The target is a DUF3055 domain-containing protein from Jeotgalicoccus.

Target sequence: MKNLYLYDDEENSAVRFVGIAGDYGRYDLTVVHTTKFFGKTLVLNMQNNKFSIMGPDDLEEPGYVEFALDLNENQAAEVKDFLNQVLSPGWFSE

Starting nanobody, numbered sequentially along the chain: QVQLVETGGGLVQPGGSLRLSCTASGFTGPIYEVTWYRQAPGKQRELVAVILIIFNATNYTDSVRGRFTISRDNTKNMVYLQMNSLKPEDTAVYYCNVNRGKSWGQGTQVTVSS

The predicted pose of the binder on its target:
């Protein structure tokens, strides 16, 4: 009997598992760079199982990282410092 | 062009319920995320709820967690916000947004009488 897939996609992706020690807490993040989200990156907070699809513009939306990853303002600022380094697109693409 | 239509708002007493609907059209790519925002008079637009379509994963702002439920109809490209146990502080214009883009609908007014 055949399996019934509604979809079955596969890709090779860069995945980072990162532990960050900050002044306002520890952050255990999974970052998945993929073609599936139109230039945005999947970011998971492994401590609370919250995740979101983020691009650089989303880091600039007030309150978004706090909302998406369930962080307070101070914690989100520290996580944004890291995410700004990993979510930036290539600037010299033609 | 992207078109967003919010419906289901109205006047309701404290403790009451409403169900908002979001219909979207004119997208050329997949819809992977739907977000509800609200804006009360004189306040900034704030995030309320999100659904990540591919994962069927939801999140809520703390003030509505346990009272509001975001869900979708898999067959109609419709997303709902079920609002229970409504409070006067939930009074606002509610907007949906797709893939957190720059296009906005007119919103739907929710008024909870005090």

All structures and binding outcomes below are computational estimates, and none has been measured.

The first variant, P30A/F55W, alters the binder's CDR1 and CDR2. The starting design serves as the baseline and cannot be placed reliably on the target, so neither old residue has known partners. Per the calculations, the pair appears to compromise binding. The variant's placement is also uncertain, leaving the result unexplained.

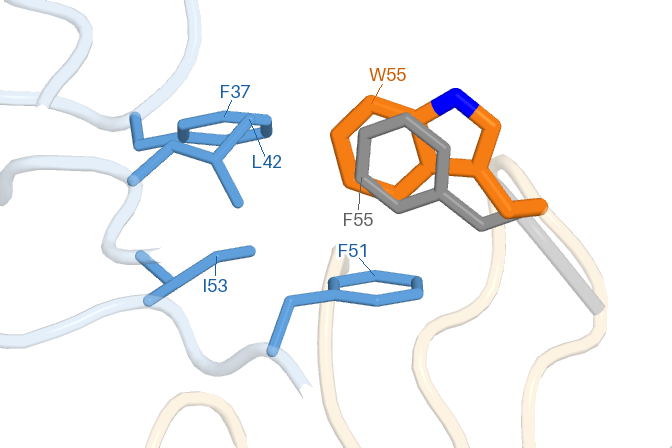
F55W near target F37, L42, F51 and I53, with the old side chain gray, the new one orange and target residues blue. Dashes in these pictures mark polar contacts in a single prediction; the description keeps to bonds found in a majority of the models.

F55Y/R100F adds a hydroxyl in CDR2 and trades a positive charge in CDR3 for an aromatic ring, again at positions without assigned contacts. The likely effect is that binding gets weaker. No dependable pose emerges to show which replacement matters.

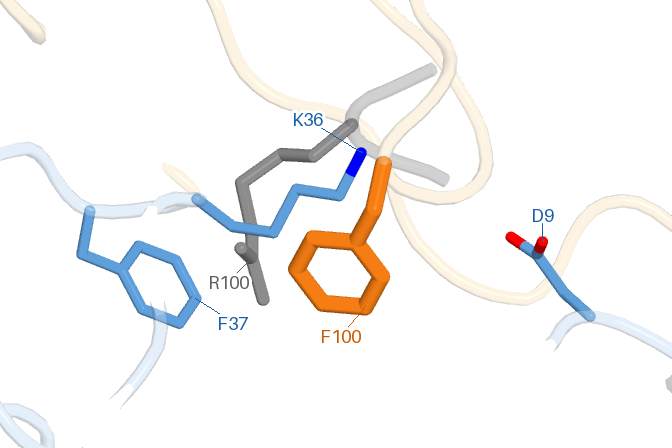
R100F near target D9, K36 and F37, with the old binder overlaid on the new pose.

P30G/F55P removes a proline from CDR1 and introduces one in CDR2, where the old residues likewise have no defined partners. Under these replacements, predicted affinity goes down. Both could alter loop shape, but the binding mode remains unresolved.

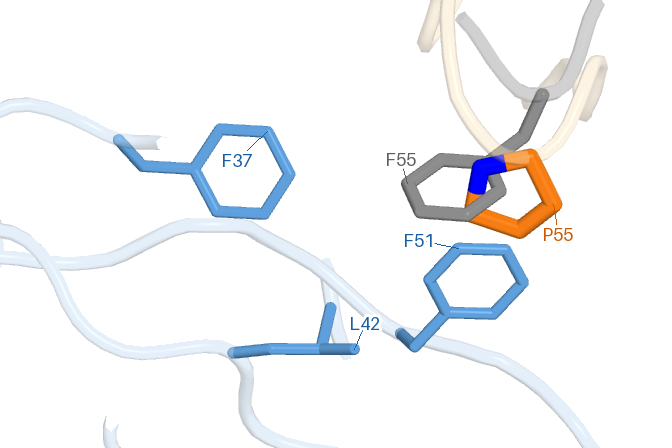
F55P near target F37, L42 and F51.

L52R/I54L changes two aliphatic CDR2 residues whose contacts are unknown, making one charged and rebranching the other. In the model, this appears to impair binding. The complex is still too uncertain to supply a reason.

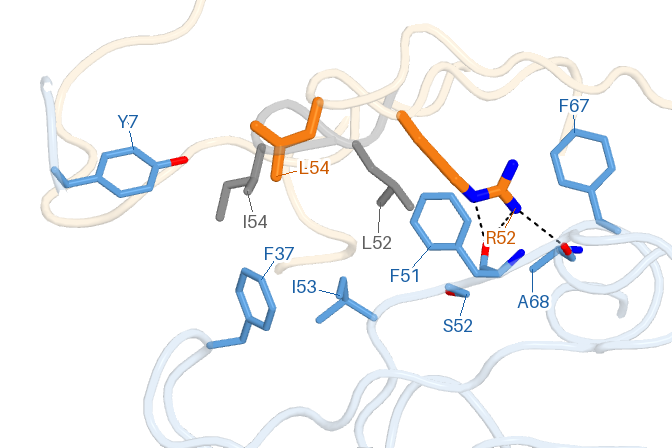
L52R/I54L near target Y7, F37, F51, S52, I53, F67 and A68.

F55L/R100Q removes a ring and a charge, neither with an established partner. The expected effect is weaker binding. There are again no trustworthy contacts to interpret.

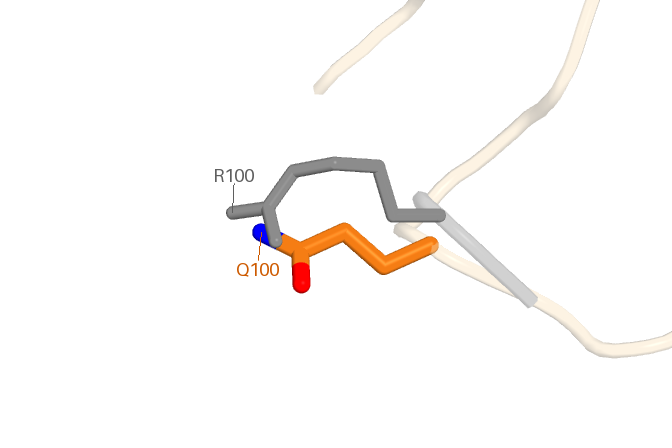
R100Q with the old binder overlaid on the new pose and no target residue close enough to be drawn.

E33Q neutralizes a CDR1 glutamate whose position against the target is undefined. Under E33Q, computed affinity falls. The acid may be useful, although no credible pose shows how, and the starting design remains the baseline.

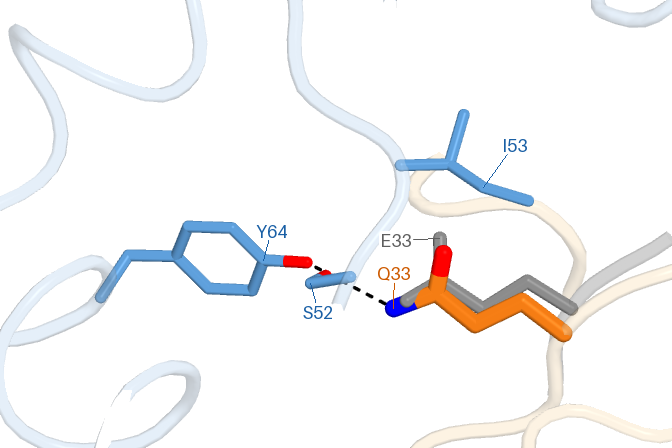
E33Q near target S52, I53 and Y64.

Y32L replaces the neighboring tyrosine, also without known contacts, with a smaller nonpolar side chain. Per the calculations, it appears to boost binding. The binder now adopts a well-defined pose, with L32 resting against target F38 and I53. Leucine plausibly fits this hydrophobic spot better than a bulky ring with a polar tip. This variant becomes the baseline.

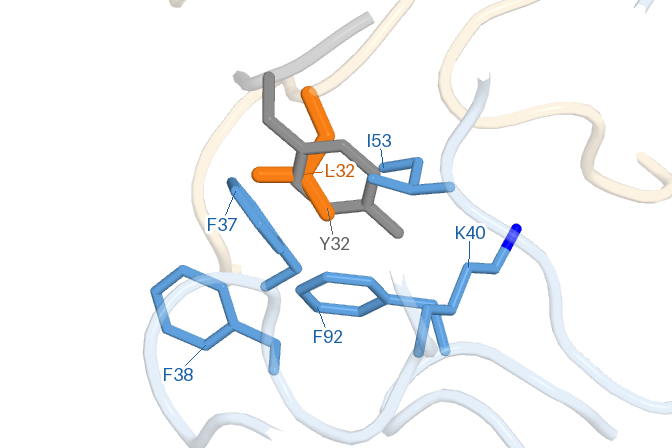
Y32L near target F37, F38, K40, I53 and F92.

R100H shortens the CDR3 arginine, which in the baseline lies against target D58 and Y64 and forms salt bridges with D58 and E61. The likely effect is that binding gets much weaker. The variant no longer docks convincingly. Histidine is short and mostly uncharged, so it probably cannot take over the pairing with these acids, and R100 is retained.

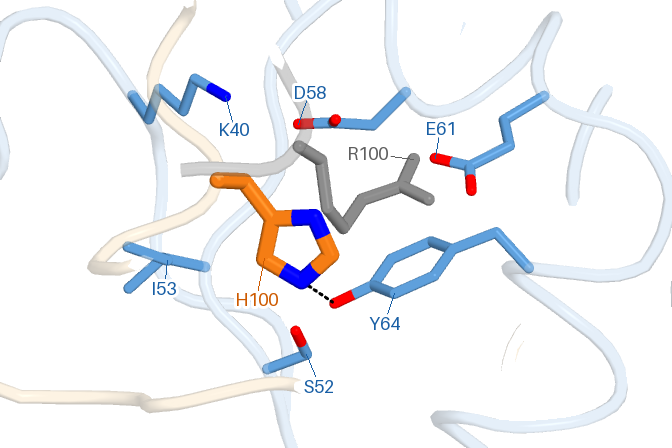
R100H near target K40, S52, I53, D58, E61 and Y64.

L52F enlarges a CDR2 residue that touches target F51. Under L52F, predicted affinity goes up sharply. The new ring extends across target F51, S52 and I53, suggesting that a broad nonpolar face covers this strand better than leucine does. The gain comes despite losses elsewhere: binder L32 leaves target I53, binder E33 loses its salt bridge to target K40, and binder N59 stops packing against target F67. L52F joins Y32L in the baseline.

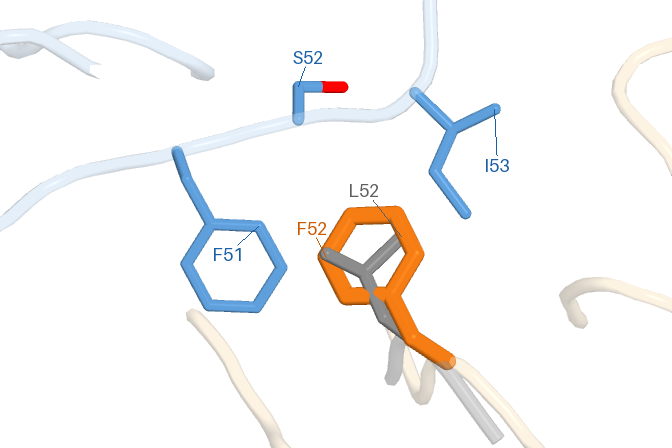
L52F near target F51, S52 and I53.

V50I/I54Y enlarges two more CDR2 residues. Binder V50 contacts target F67, and binder I54 contacts target Y7 and F37. In the model, the pair appears to improve binding. I50 now reaches Y64 as well as F67 on the target helix, while Y54 keeps the old partners, adds target K36 and hydrogen bonds to D9. Tyrosine seems suited to a site that mixes aromatic and charged groups.

Elsewhere, binder F55 gains target L42 and binder P30 loses target F92. Binder E33 recovers its salt bridge to target K40 but also approaches the like-charged D58. Neither replacement can be credited alone, and both are carried forward.

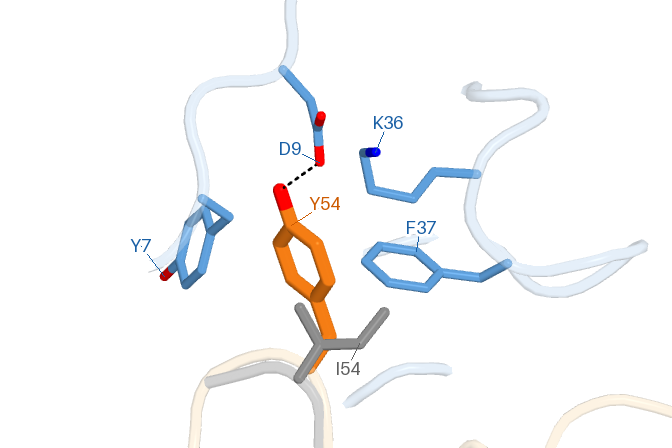
I54Y near target Y7, D9, K36 and F37.

F55W/G101S combines replacements in CDR2 and CDR3. Binder F55 sits against target F37, L42 and F51, whereas G101 has no persistent partner. The expected effect is stronger binding. W55 keeps these contacts and adds target I53, which binder L32 and E33 now touch too, while S101 still makes no consistent contact. The larger indole may fill the hydrophobic patch more completely, although an indirect contribution from serine cannot be excluded. F55W was also part of the unfavorable first variant, so any benefit may depend on the surrounding sequence. Both replacements enter the baseline.

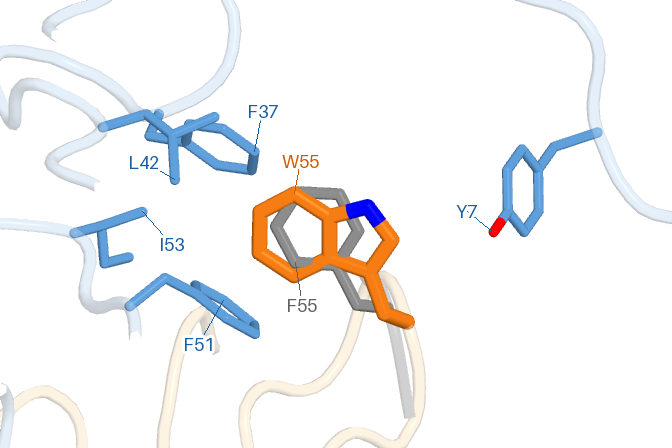
F55W near target Y7, F37, L42, F51 and I53.

F52H puts a smaller, polar ring in place of the binder phenylalanine that covers target F51, S52 and I53. Under F52H, computed affinity drops steeply. H52 still touches target F51 and hydrogen bonds to its backbone, but loses S52 and I53. The hydrogen bond apparently does not make up for the reduced coverage, and the baseline keeps phenylalanine.

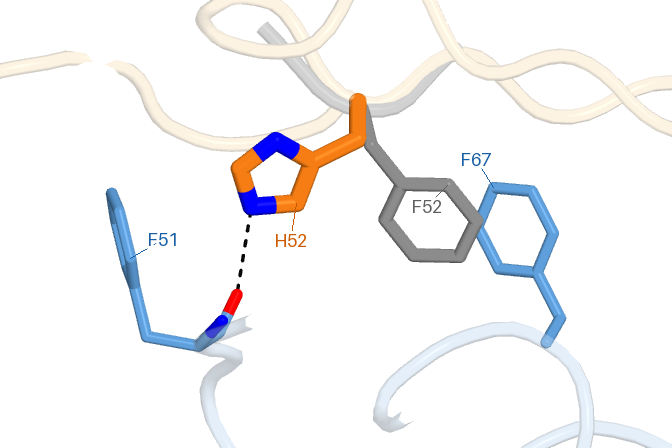
F52H near target F51 and F67, with the old binder overlaid on the new pose.

Y54I/W55F restores two starting residues. Binder Y54 contacts target Y7, K36 and F37 and hydrogen bonds to D9, while W55 contacts target F37, L42, F51 and I53. Per the calculations, the reversion appears to compromise binding severely. I54 retains only F37, and F55 no longer reaches L42. The larger aromatics thus seem valuable as a pair, though their separate shares are unknown. The baseline is unchanged.

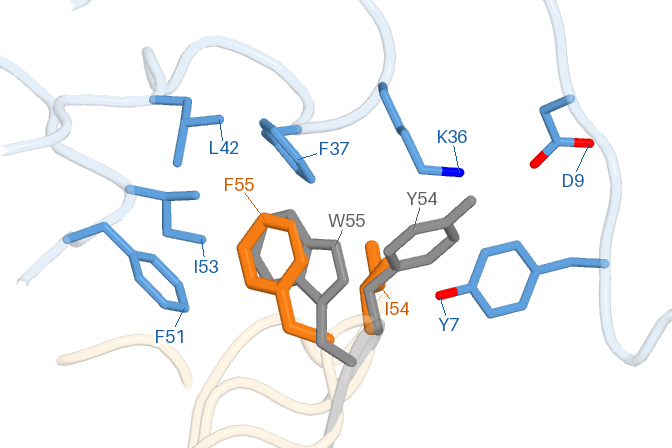
Y54I/W55F near target Y7, D9, K36, F37, L42, F51 and I53.

W55Y/R100K makes two chemically conservative replacements. Binder W55 occupies the hydrophobic patch just described, and R100 lies against target D58 and Y64, pairing with D58 and E61 close to the positive K40. The likely effect is that binding gets far weaker.

The pose shifts. Y55 contacts target K50 and F51 and hydrogen bonds to the F51 backbone, giving up F37, L42 and I53. K100 touches target K40, I53, D58 and Y64 and hydrogen bonds to Y64 and the I53 backbone, but forms no salt bridge. In CDR1, P30 and L32 both leave target F38, with P30 moving to Y7, and E33 exchanges its K40 salt bridge for hydrogen bonds to target S52 and the I53 backbone. These new bonds seem a poor trade for the lost packing and ion pairs. Either replacement could be responsible, and neither is kept.

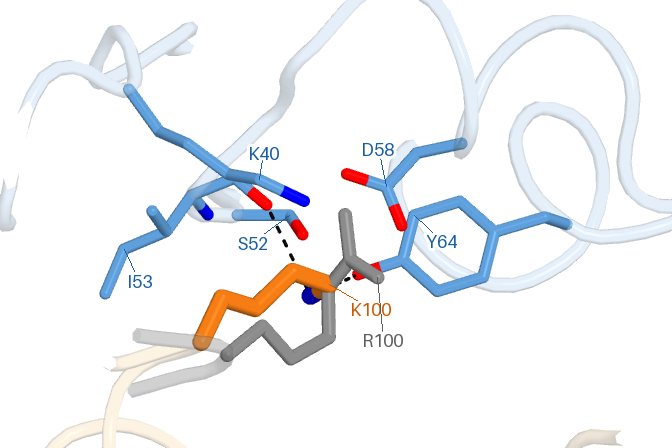
R100K near target K40, S52, I53, D58 and Y64, with the old binder overlaid on the new pose.

R100Y places a neutral aromatic where the binder arginine pairs with target D58 and E61. Under R100Y, predicted affinity goes down markedly. No reliable pose survives. As with histidine, the loss of the salt bridges probably outweighs any relief of repulsion from target K40, so arginine stays.

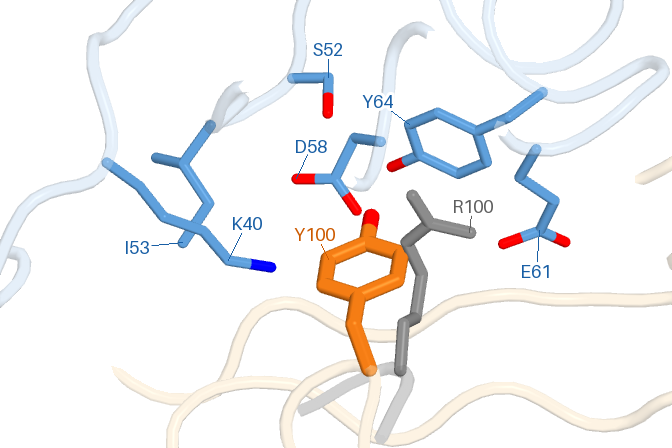
R100Y near target K40, S52, I53, D58, E61 and Y64, with the variant overlaid on the earlier design's pose.

I50V/R100Y combines that replacement with the shortening of binder I50, which contacts target Y64 and F67. In the model, the pair appears to weaken binding greatly. The binder's placement is again indeterminate. Because R100Y alone has a large effect, little can be inferred about valine, and the baseline stands.

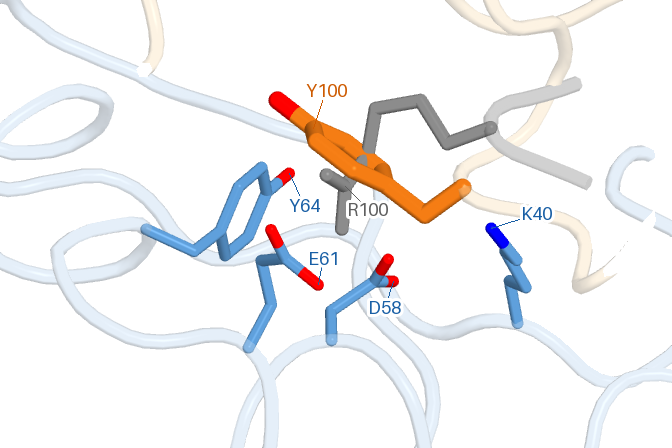
R100Y near target K40, D58, E61 and Y64.

F52Q/N99D replaces the binder ring over target F51, S52 and I53 with a polar amide, and makes an acid of CDR3 N99, which only grazes target K40. The expected effect is much weaker binding. The complex loses its defined pose. Removing the nonpolar ring is a plausible cause, consistent with F52H, but the added charge may also contribute. Neither replacement is adopted.

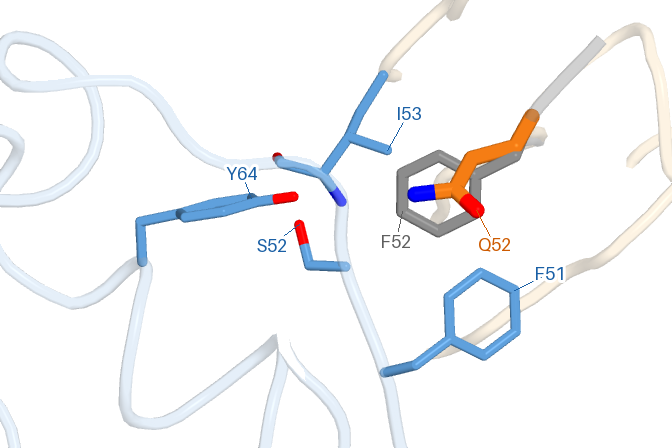
F52Q near target F51, S52, I53 and Y64, with the variant overlaid on the earlier design's pose.

The best design overall carries Y32L/V50I/L52F/I54Y/F55W/G101S. It is predicted to bind far better than the starting nanobody, through an interface modelled with confidence.

Final sequence: QVQLVETGGGLVQPGGSLRLSCTASGFTGPILEVTWYRQAPGKQRELVAIIFIYWNATNYTDSVRGRFTISRDNTKNMVYLQMNSLKPEDTAVYYCNVNRSKSWGQGTQVTVSS

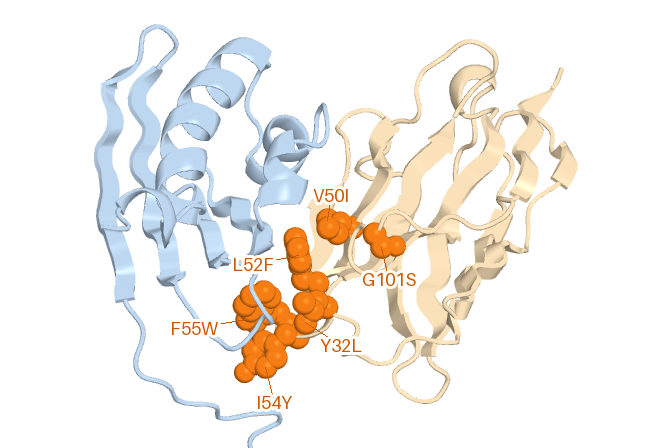
The final complex, with the target pale blue, the binder pale orange and side chains that differ from the start shown as orange spheres.

The predictions favor broad hydrophobic coverage of target F37, F38, L42, F51 and I53. On the binder, this means leucine at 32, phenylalanine at 52 and tryptophan at 55, with tyrosine at 54 to span target Y7 and K36 and hydrogen bond to D9. Binder I50 and framework L47 provide aliphatic packing against target Y64 and F67, supported by T61 against F67 and a hydrogen bond from N59 to its backbone.

Beside this nonpolar surface, the models favor arginine at binder position 100 to pair with target D58 and E61. Binder E33 pairs with target K40, and framework Y37 hydrogen bonds to target E61. The predictions argue against replacing R100 with a neutral ring, putting a polar residue at 52, or shrinking 54 and 55 together, and extra hydrogen bonds do not appear to compensate for lost packing.